# Sequence edits to a minibinder against a Thiotrichales HPt domain-containing protein

The surface that the binder covers on its target, an HPt domain-containing protein from Thiotrichales, is almost entirely helical. It presents a band of nonpolar side chains, bordered by charged and polar residues and a short acidic loop. The binder, 72 residues long, lays two helices across it. All structures and binding outcomes described here are computational estimates, and none has been measured.

Target sequence: MMNILNEPSLDNAALAALKEATEEMFPEIIAVYLEDTPKRLALLQMAFDKNDIKAIQEEAHCLKGSSSNIGVLKLSKIFGEIERLSKNGTITNQNEYIQHAFSEFGHIQKSLIDFT

Starting binder sequence: DRERRRRLRRIFRFLLAALRILQRFARRLPARRRRRGGGSPADYRRFRRIQRLAQRVRRRFRRQLRRELRRQ

Folding the sequences together gives this model.
């Protein structure tokens, strides 16, 4: 669905609040997210390639939770859709959503670093 | 005082969010590699870094809580 593509990439208020709460630890938390998210995206792609619906649900759920907790809004919504589709047994367009997730991650990486 | 409570709730919410992020990443790394034996030294060092960062977040949480208790 294209409504997700119109969502803002980042929740700036949430990111500012996380920065305030975590102070000097904020850059390290961003670094952990930026380092581990592409690894989990690769696992999600592998799960899709294997038609492993349970693994798709698990990775999408984890990625959704991590993204929403940090304020990475569009990615969180993309992962939410992947999770929803996998729970309904519908796997059409999930690869398209996974490719959108890779593209969006590349898009926001500099913006997250600049928040630090 | 209403504004202070709102700000404190926001701070605690985001410290817990940070902790959930770090715990989630720490747990998932060892599980994905157990079938092939232990992780590499680099994987272990990263796991330990994440754990230490989570401990720092917990200490910040406790510090903020102690500040709130002193004001009450």
């Amino acid at each position: 669905m294209m409504n997700i593509l119109n969502e803002p990439s980042l929740d700036n208020a949430a990111l500012a609040a996380l920065k305030e709460a975590t102070e000097e630890m904020f850059p390290e938390i961003i670094a952990v997210y930026l380092e581990d998210t592409p690894k989990r995206l690769a696992l999600l792609q592998m799960a899709f390639d294997k038609n492993d619906i349970k693994a798709i649900q698990e990775e999408a759920h984890c990625l959704k939770g991590s993204s929403s907790n940090i304020g990475v809004l569009k990615l969180s919504k993309i992962f939410g859709e992947i999770e929803r589709l996998s729970k309904n047994g519908t796997i059409t367009n999930q690869n398209e959503y996974i490719q959108h997730a890779f593209s969006e991650f590349g898009h926001i990486q500099k913006s997250l670093i600049d928040f630090t | 005082d209403r504004e202070r409570r709102r700000r404190l709730r926001r701070i605690f919410r985001f410290l817990l969010a940070a902790l959930r992020i770090l715990q989630r990443f720490a747990r998932r790394l060892p599980a994905r590699r157990r079938r092939r034996g232990g992780g590499s030294p680099a994987d272990y060092r990263r796991f330990r870094r994440i754990q230490r960062l989570a401990q720092r977040v917990r200490r910040r949480f406790r510090r903020q809580l102690r500040r709130e208790l002193r004001r009450q």

Each variant is made from, and compared with, the best design so far, termed the baseline.

1. The predicted outcome of V57L is a large loss of binding. In the baseline, Val57 of the binder's second helix rests against target Met25. With leucine there, the binder cannot be placed with confidence. Since both residues are nonpolar, the longer side chain may simply not fit.

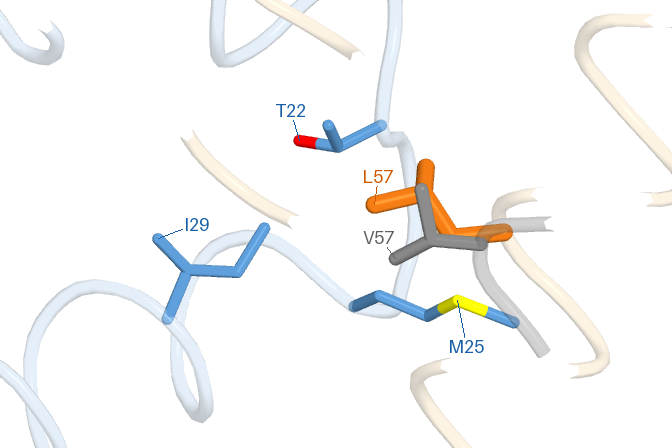
Close-up of V57L near target Thr22, Met25 and Ile29, with the old side chain in gray, the new one in orange and target residues in blue. The close-ups each come from a single predicted structure, whose polar contacts are dashed; some don't hold up in repeat predictions, and the text doesn't count them.

2. The modeled complex suggests that I21F tightens binding greatly. Ile21, in the binder's first helix, touches target Asn69 and Ile70, whereas phenylalanine also reaches target Ile29, Val32, Tyr33 and Ser66. The ring appears to fill a largely hydrophobic site that isoleucine only partly occupies. Nearby, binder Arg24 gains contact with target Ser66, while binder Leu22 and Phe25 give up some packing. This variant becomes the baseline.

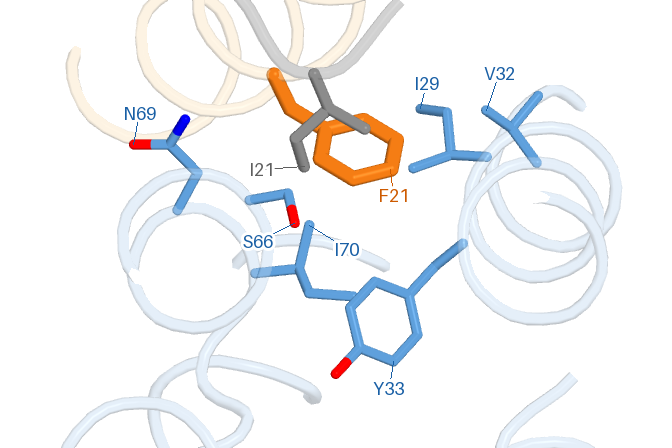
Close-up of I21F with target Ile29, Val32, Tyr33, Ser66, Asn69 and Ile70.

3. After F21L, I50V and L53F, the binder is expected to show a large loss in affinity. No reliable pose emerges. Leucine may underfill the site of the Phe21 ring. In the second helix, the edits also shorten Ile50, which meets target Val32, and enlarge Leu53, which lies against target Met25, Glu28 and Ile29. Their separate effects are unresolved.

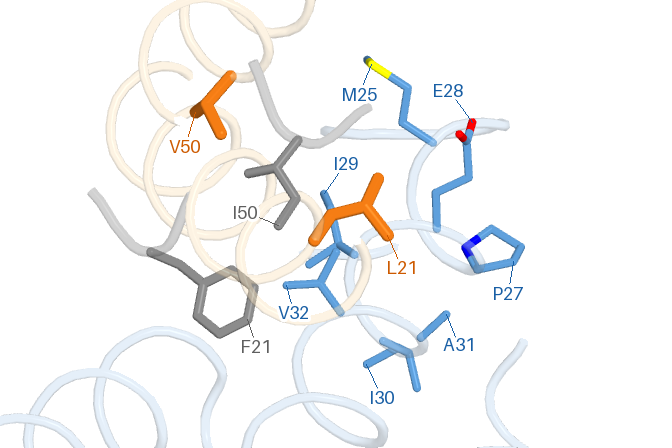
Close-up of F21L and I50V, overlaid on the baseline pose, with target Met25, Glu28, Ile29 and Val32.

4. The computed outcome of A17R, R20N and R46F is no real change in binding. Binder Arg17 hydrogen-bonds to the backbone of target Ser68 and Asn69, where alanine only grazes Asn69, and position 20 remains marginal. In the second helix, Phe46 exchanges a salt bridge with target Glu35, and an unfavorable proximity to target Lys39, for packing against target Val32. Binder Arg49 pairs with target Glu28. Gains and losses may cancel, and the baseline is retained.

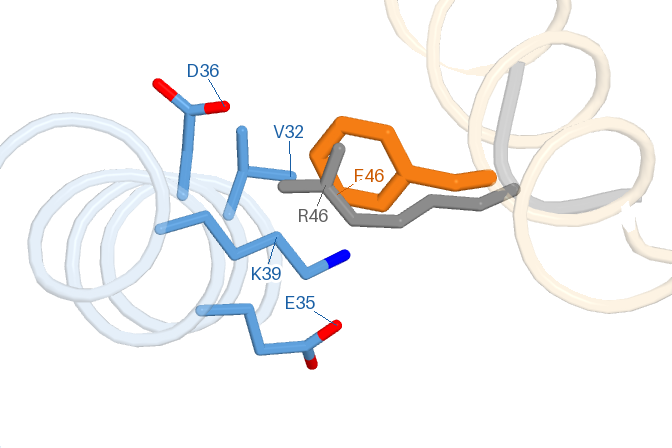
Close-up of R46F with target Val32, Glu35, Asp36 and Lys39.

5. Modeling suggests that F14M, L15F and A18K loosen binding greatly. The position of the binder becomes uncertain. In the baseline's first helix, Phe14 covers target Ala14, Ala17 and Leu18, Leu15 meets target Ala21 and Thr22, and Ala18 lies just within reach of target Leu18, Thr22 and Ile29. A lysine would plausibly be costly in such nonpolar surroundings, although either other edit could contribute.

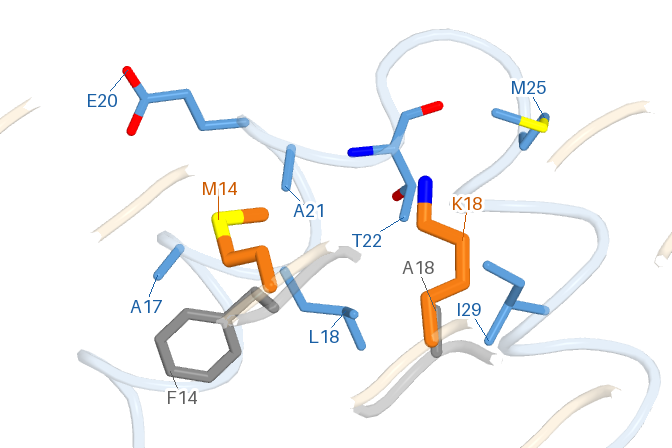
Close-up of F14M and A18K, overlaid on the baseline pose, with target Ala17, Leu18, Ala21, Thr22 and Ile29.

6. After L15D, A18E and V57L, predicted affinity falls far below that of the baseline. The model settles on no convincing arrangement. The first two edits direct carboxylates toward the uncharged patch around target Leu18, Ala21 and Thr22, where burial is likely to be unfavorable. However, V57L alone has a similar effect, so the acids cannot be judged separately.

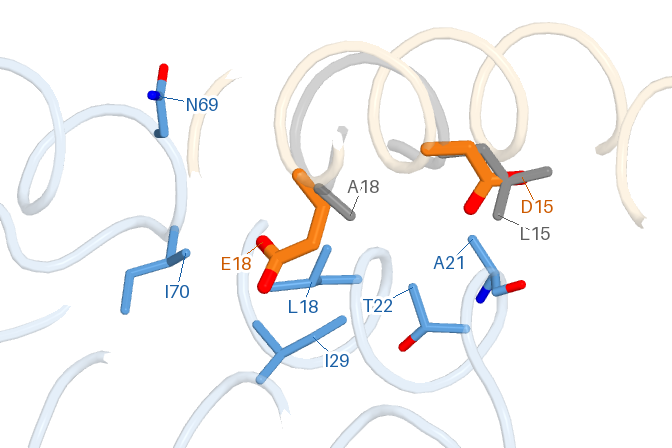
Close-up of A18E and L15D, overlaid on the baseline pose, with target Leu18, Ala21, Thr22 and Ile29.

7. The expected outcome of F21M, D43W and I50H is a large loss of binding. The pose is again undetermined. A flexible methionine replaces the Phe21 ring, a polar histidine faces target Val32, and tryptophan is added where binder Asp43 has no stable contact. The result is consistent with a preference for phenylalanine at position 21 but does not isolate it.

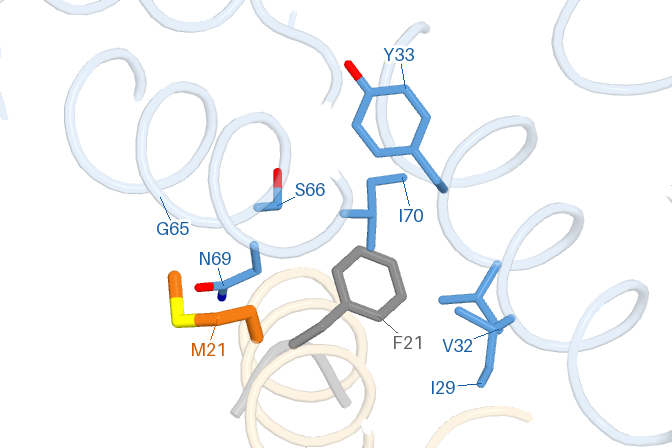
Close-up of F21M, overlaid on the baseline pose, with target Ile29, Val32, Tyr33, Ser66 and Ile70.

8. The model suggests that R60Y greatly weakens binding. Arg60, in the binder's second helix, forms salt bridges with Glu23 and Glu24 of the target loop and leans against target Met25. Tyrosine yields no dependable pose, perhaps because a rigid, neutral ring cannot complement these acids.

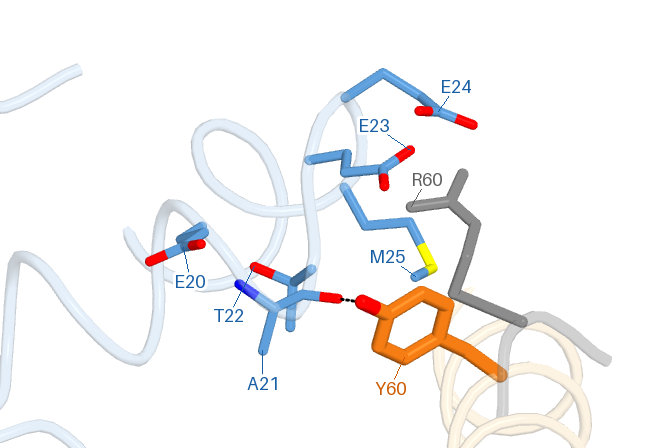
Close-up of R60Y with target Glu23, Glu24 and Met25.

9. After L53E, the binder is predicted to show much lower affinity. Binder Leu53 lies against target Met25, Glu28 and Ile29, and its replacement leaves the complex poorly defined. Glutamate probably both removes hydrophobic packing and repels target Glu28.

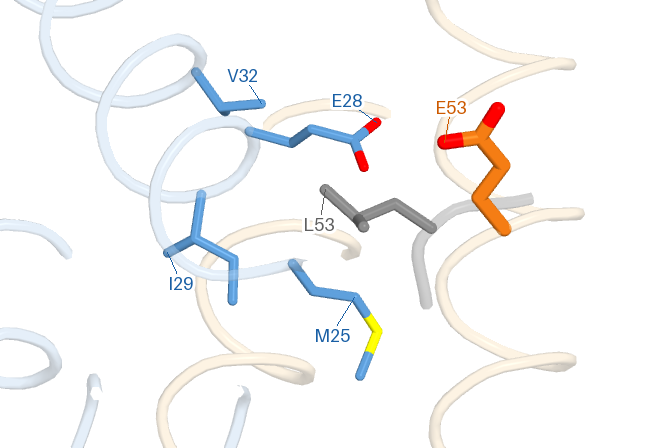
Close-up of L53E, overlaid on the baseline pose, with target Met25, Glu28, Ile29 and Val32.

10. The modeled outcome of F14H, R46Y and R60I is a large loss of binding. Binder His14 keeps contact with target Ala17 and Leu18 but not Ala14, and Tyr46 hydrogen-bonds to target Asp36 instead of pairing with Glu35. Binder Ile60 touches the acidic loop without matching its charge, although binder Arg63 takes over those salt bridges. Binder Arg7 and Ile11 lose their contacts with target Glu20 and Ala21, so a loosened first helix may be part of the cause.

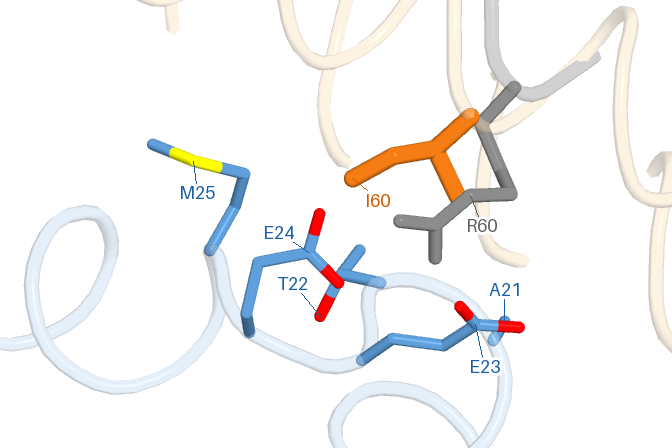
Close-up of R60I with target Thr22, Glu23, Glu24 and Met25.

11. The computed complex suggests that R46M loosens binding. Methionine lies against target Val32 and Glu35, giving up the salt bridge to the latter, while binder Arg49 pairs with target Glu28. Variant 4 makes a similar exchange without a net penalty, so the contacts do not fully explain this result.

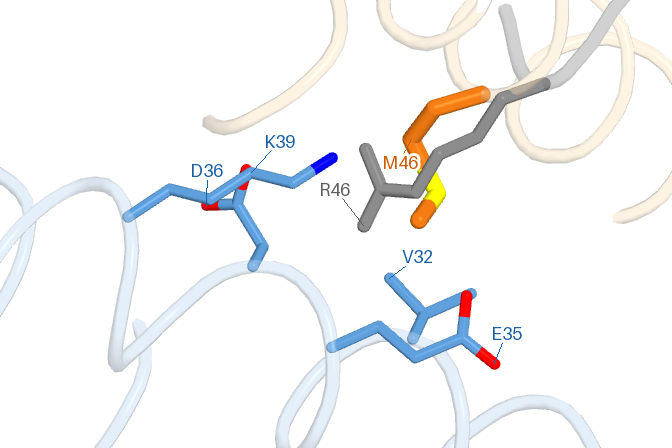
Close-up of R46M with target Val32, Glu35, Asp36 and Lys39.

12. After I11F, F14V and V57W, a large drop in affinity is expected. No trustworthy placement is found. The edits add bulk against target Ala21 and Met25 and remove the ring covering target Ala14, Ala17 and Leu18. Since even leucine is disfavored at binder position 57, tryptophan may suffice to explain the loss.

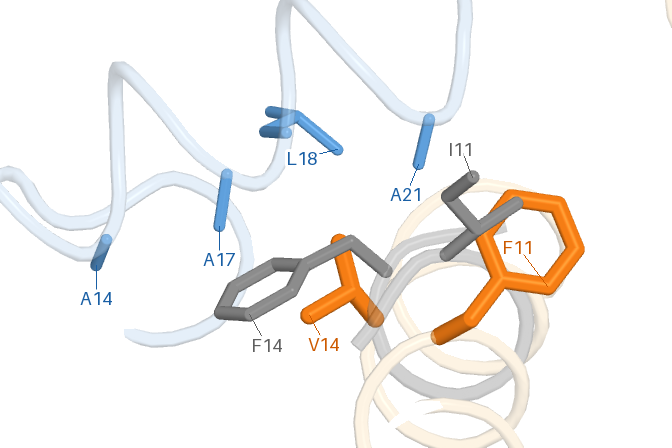
Close-up of F14V and I11F with target Ala14, Ala17, Leu18 and Ala21.

13. The predicted outcome of L15H is a large loss of binding. Binder Leu15 sits against target Ala21 and Thr22, and with histidine the docking becomes unreliable. This site seems to prefer an aliphatic side chain, in keeping with the variants containing phenylalanine or aspartate here.

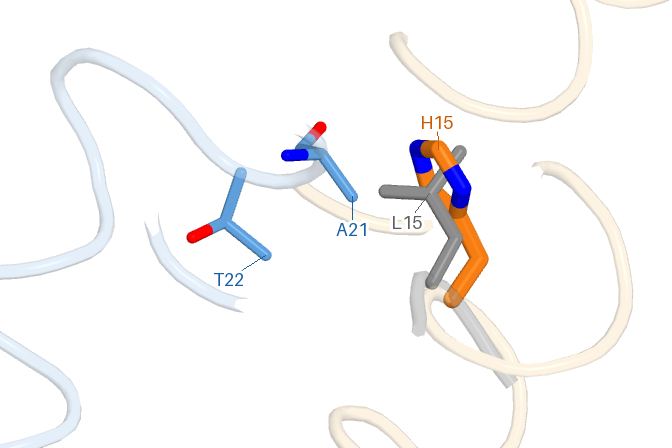
Close-up of L15H with target Ala21 and Thr22.

14. The modeled complex suggests that F25A, R46F and R60K tighten binding. Binder Ala25 keeps contact with target Asp36 but leaves Val32, while Phe46 lies across target Val32, Glu35 and Asp36. Binder Lys60 retains the salt bridge to target Glu23 and the contact with Met25, though not the bridge to Glu24. Binder Arg24 and Arg27 gain backbone hydrogen bonds with target Arg40, binder Arg28 no longer crowds that like charge, and binder Arg49 pairs with target Glu28. Removing one ring may make room for the other, but no edit can be credited alone. All three pass into the new baseline.

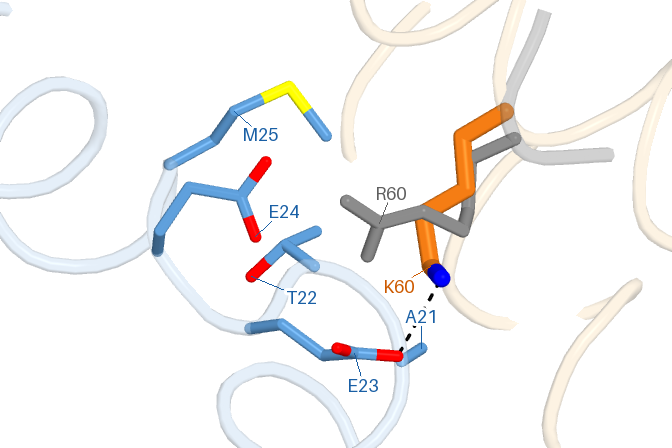
Close-up of R60K with target Glu23, Glu24 and Met25.

15. After R28A, R35A and Y44K, predicted affinity is on a par with the baseline. None of the replaced residues, two in the binder's loop and one in its second helix, holds a persistent contact, which probably explains the tolerance. Binder Arg32 gains contact with target Leu43, and binder Arg27 loses its bond to target Arg40. The edits are not kept.

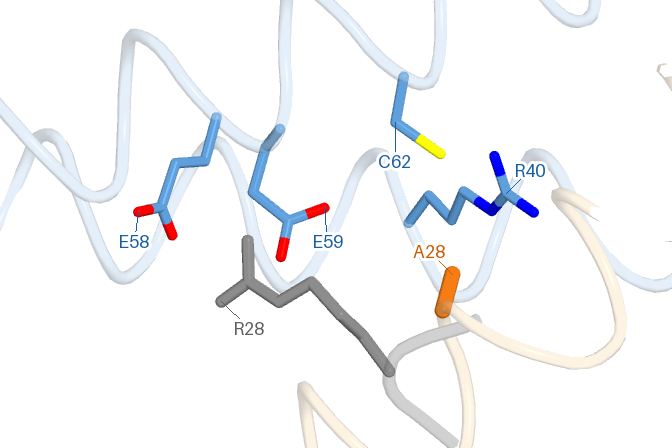
Close-up of R28A with target Arg40, Glu58, Glu59 and Cys62.

16. The expected outcome of F46M is no real change in binding. Methionine preserves the contact with target Val32 but not those with Glu35 and Asp36. The aromatic ring therefore appears dispensable in this background, although the baseline keeps it.

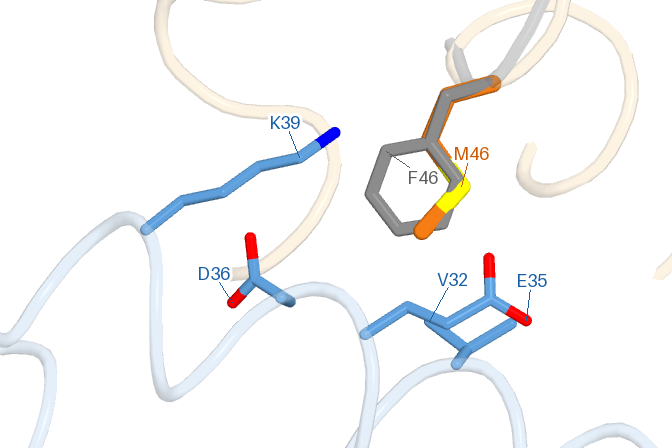
Close-up of F46M with target Val32, Glu35, Asp36 and Lys39.

17. Modeling suggests that A17R, R20N and I50V leave binding essentially unchanged. Binder Arg17 again reaches the backbone of target Ser68 and Asn69, Asn20 only brushes Asn69, and Val50 still meets target Val32. The added hydrogen bonds may be too exposed to contribute much. The baseline stands.

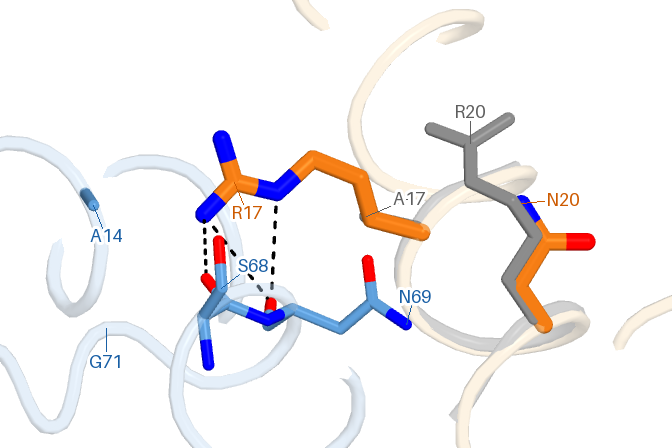
Close-up of A17R and R20N with target Ser68, Asn69 and Gly71.

18. After F12I, R24S and L65Q, the binder is expected to match the baseline in affinity. Binder positions 12 and 65 make no lasting contact. Binder Ser24 loses the packing against target Gly65 but keeps the hydrogen bond with target Arg40, presumably because that bond involves the backbone. These edits are also set aside.

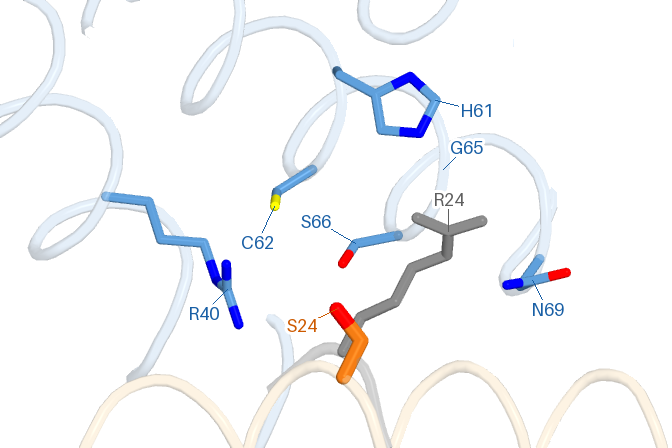
Close-up of R24S with target Arg40, Cys62, Gly65 and Ser66.

19. The computed outcome of A17R, R24S and I50V is no appreciable change in binding. Each residue behaves as before: Arg17 bonds to the target backbone, Ser24 keeps the link to target Arg40, and Val50 touches target Val32. The repeated tolerance of I50V suggests that F21L or L53F accounts for the loss in variant 3, although the baseline there is different.

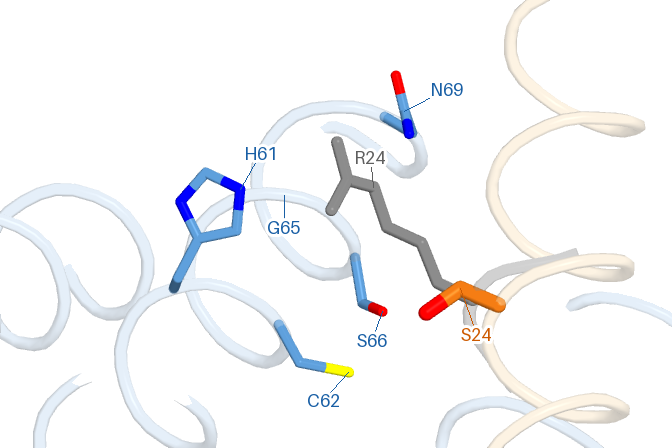
Close-up of R24S with target His61, Cys62, Gly65 and Ser66.

The best design overall is variant 14, which carries I21F, F25A, R46F and R60K. Its interface is modeled with confidence, and its predicted binding is far stronger than that of the starting design.

Final binder sequence: DRERRRRLRRIFRFLLAALRFLQRAARRLPARRRRRGGGSPADYRFFRRIQRLAQRVRRKFRRQLRRELRRQ

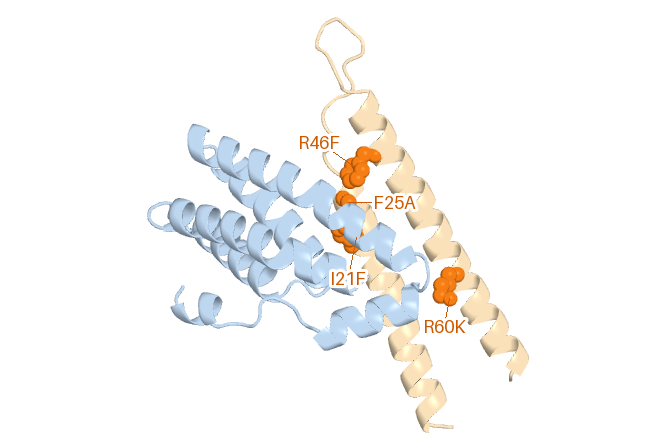
The whole final complex, with the target in pale blue, the binder in pale orange and the side chains that differ from the start as orange spheres.

Against this target, the predictions favor a closely fitted hydrophobic core with positive charges at its edge. The clearest gain comes from phenylalanine at binder position 21, among target Ile29, Val32, Tyr33 and Ile70. The core also draws on binder Leu15 against target Ala21 and Thr22, and on Leu53 and the compact Val57 against target Met25. Binder Ile11, Phe14 and Ala18 appear worth preserving, although they are edited only in combination.

At the edge, the predictions favor lysine or arginine at binder position 60, facing the acidic loop, and the best design pairs further arginines with target Glu20, Glu28 and Glu35. With Ala25 and Lys60 present, either phenylalanine or methionine serves at binder position 46, while positions 17, 20, 24 and 50 tolerate the substitutions tried. The changes to avoid are polar or charged side chains at positions 15 and 53, added bulk at position 57, and loss of the positive charge at position 60.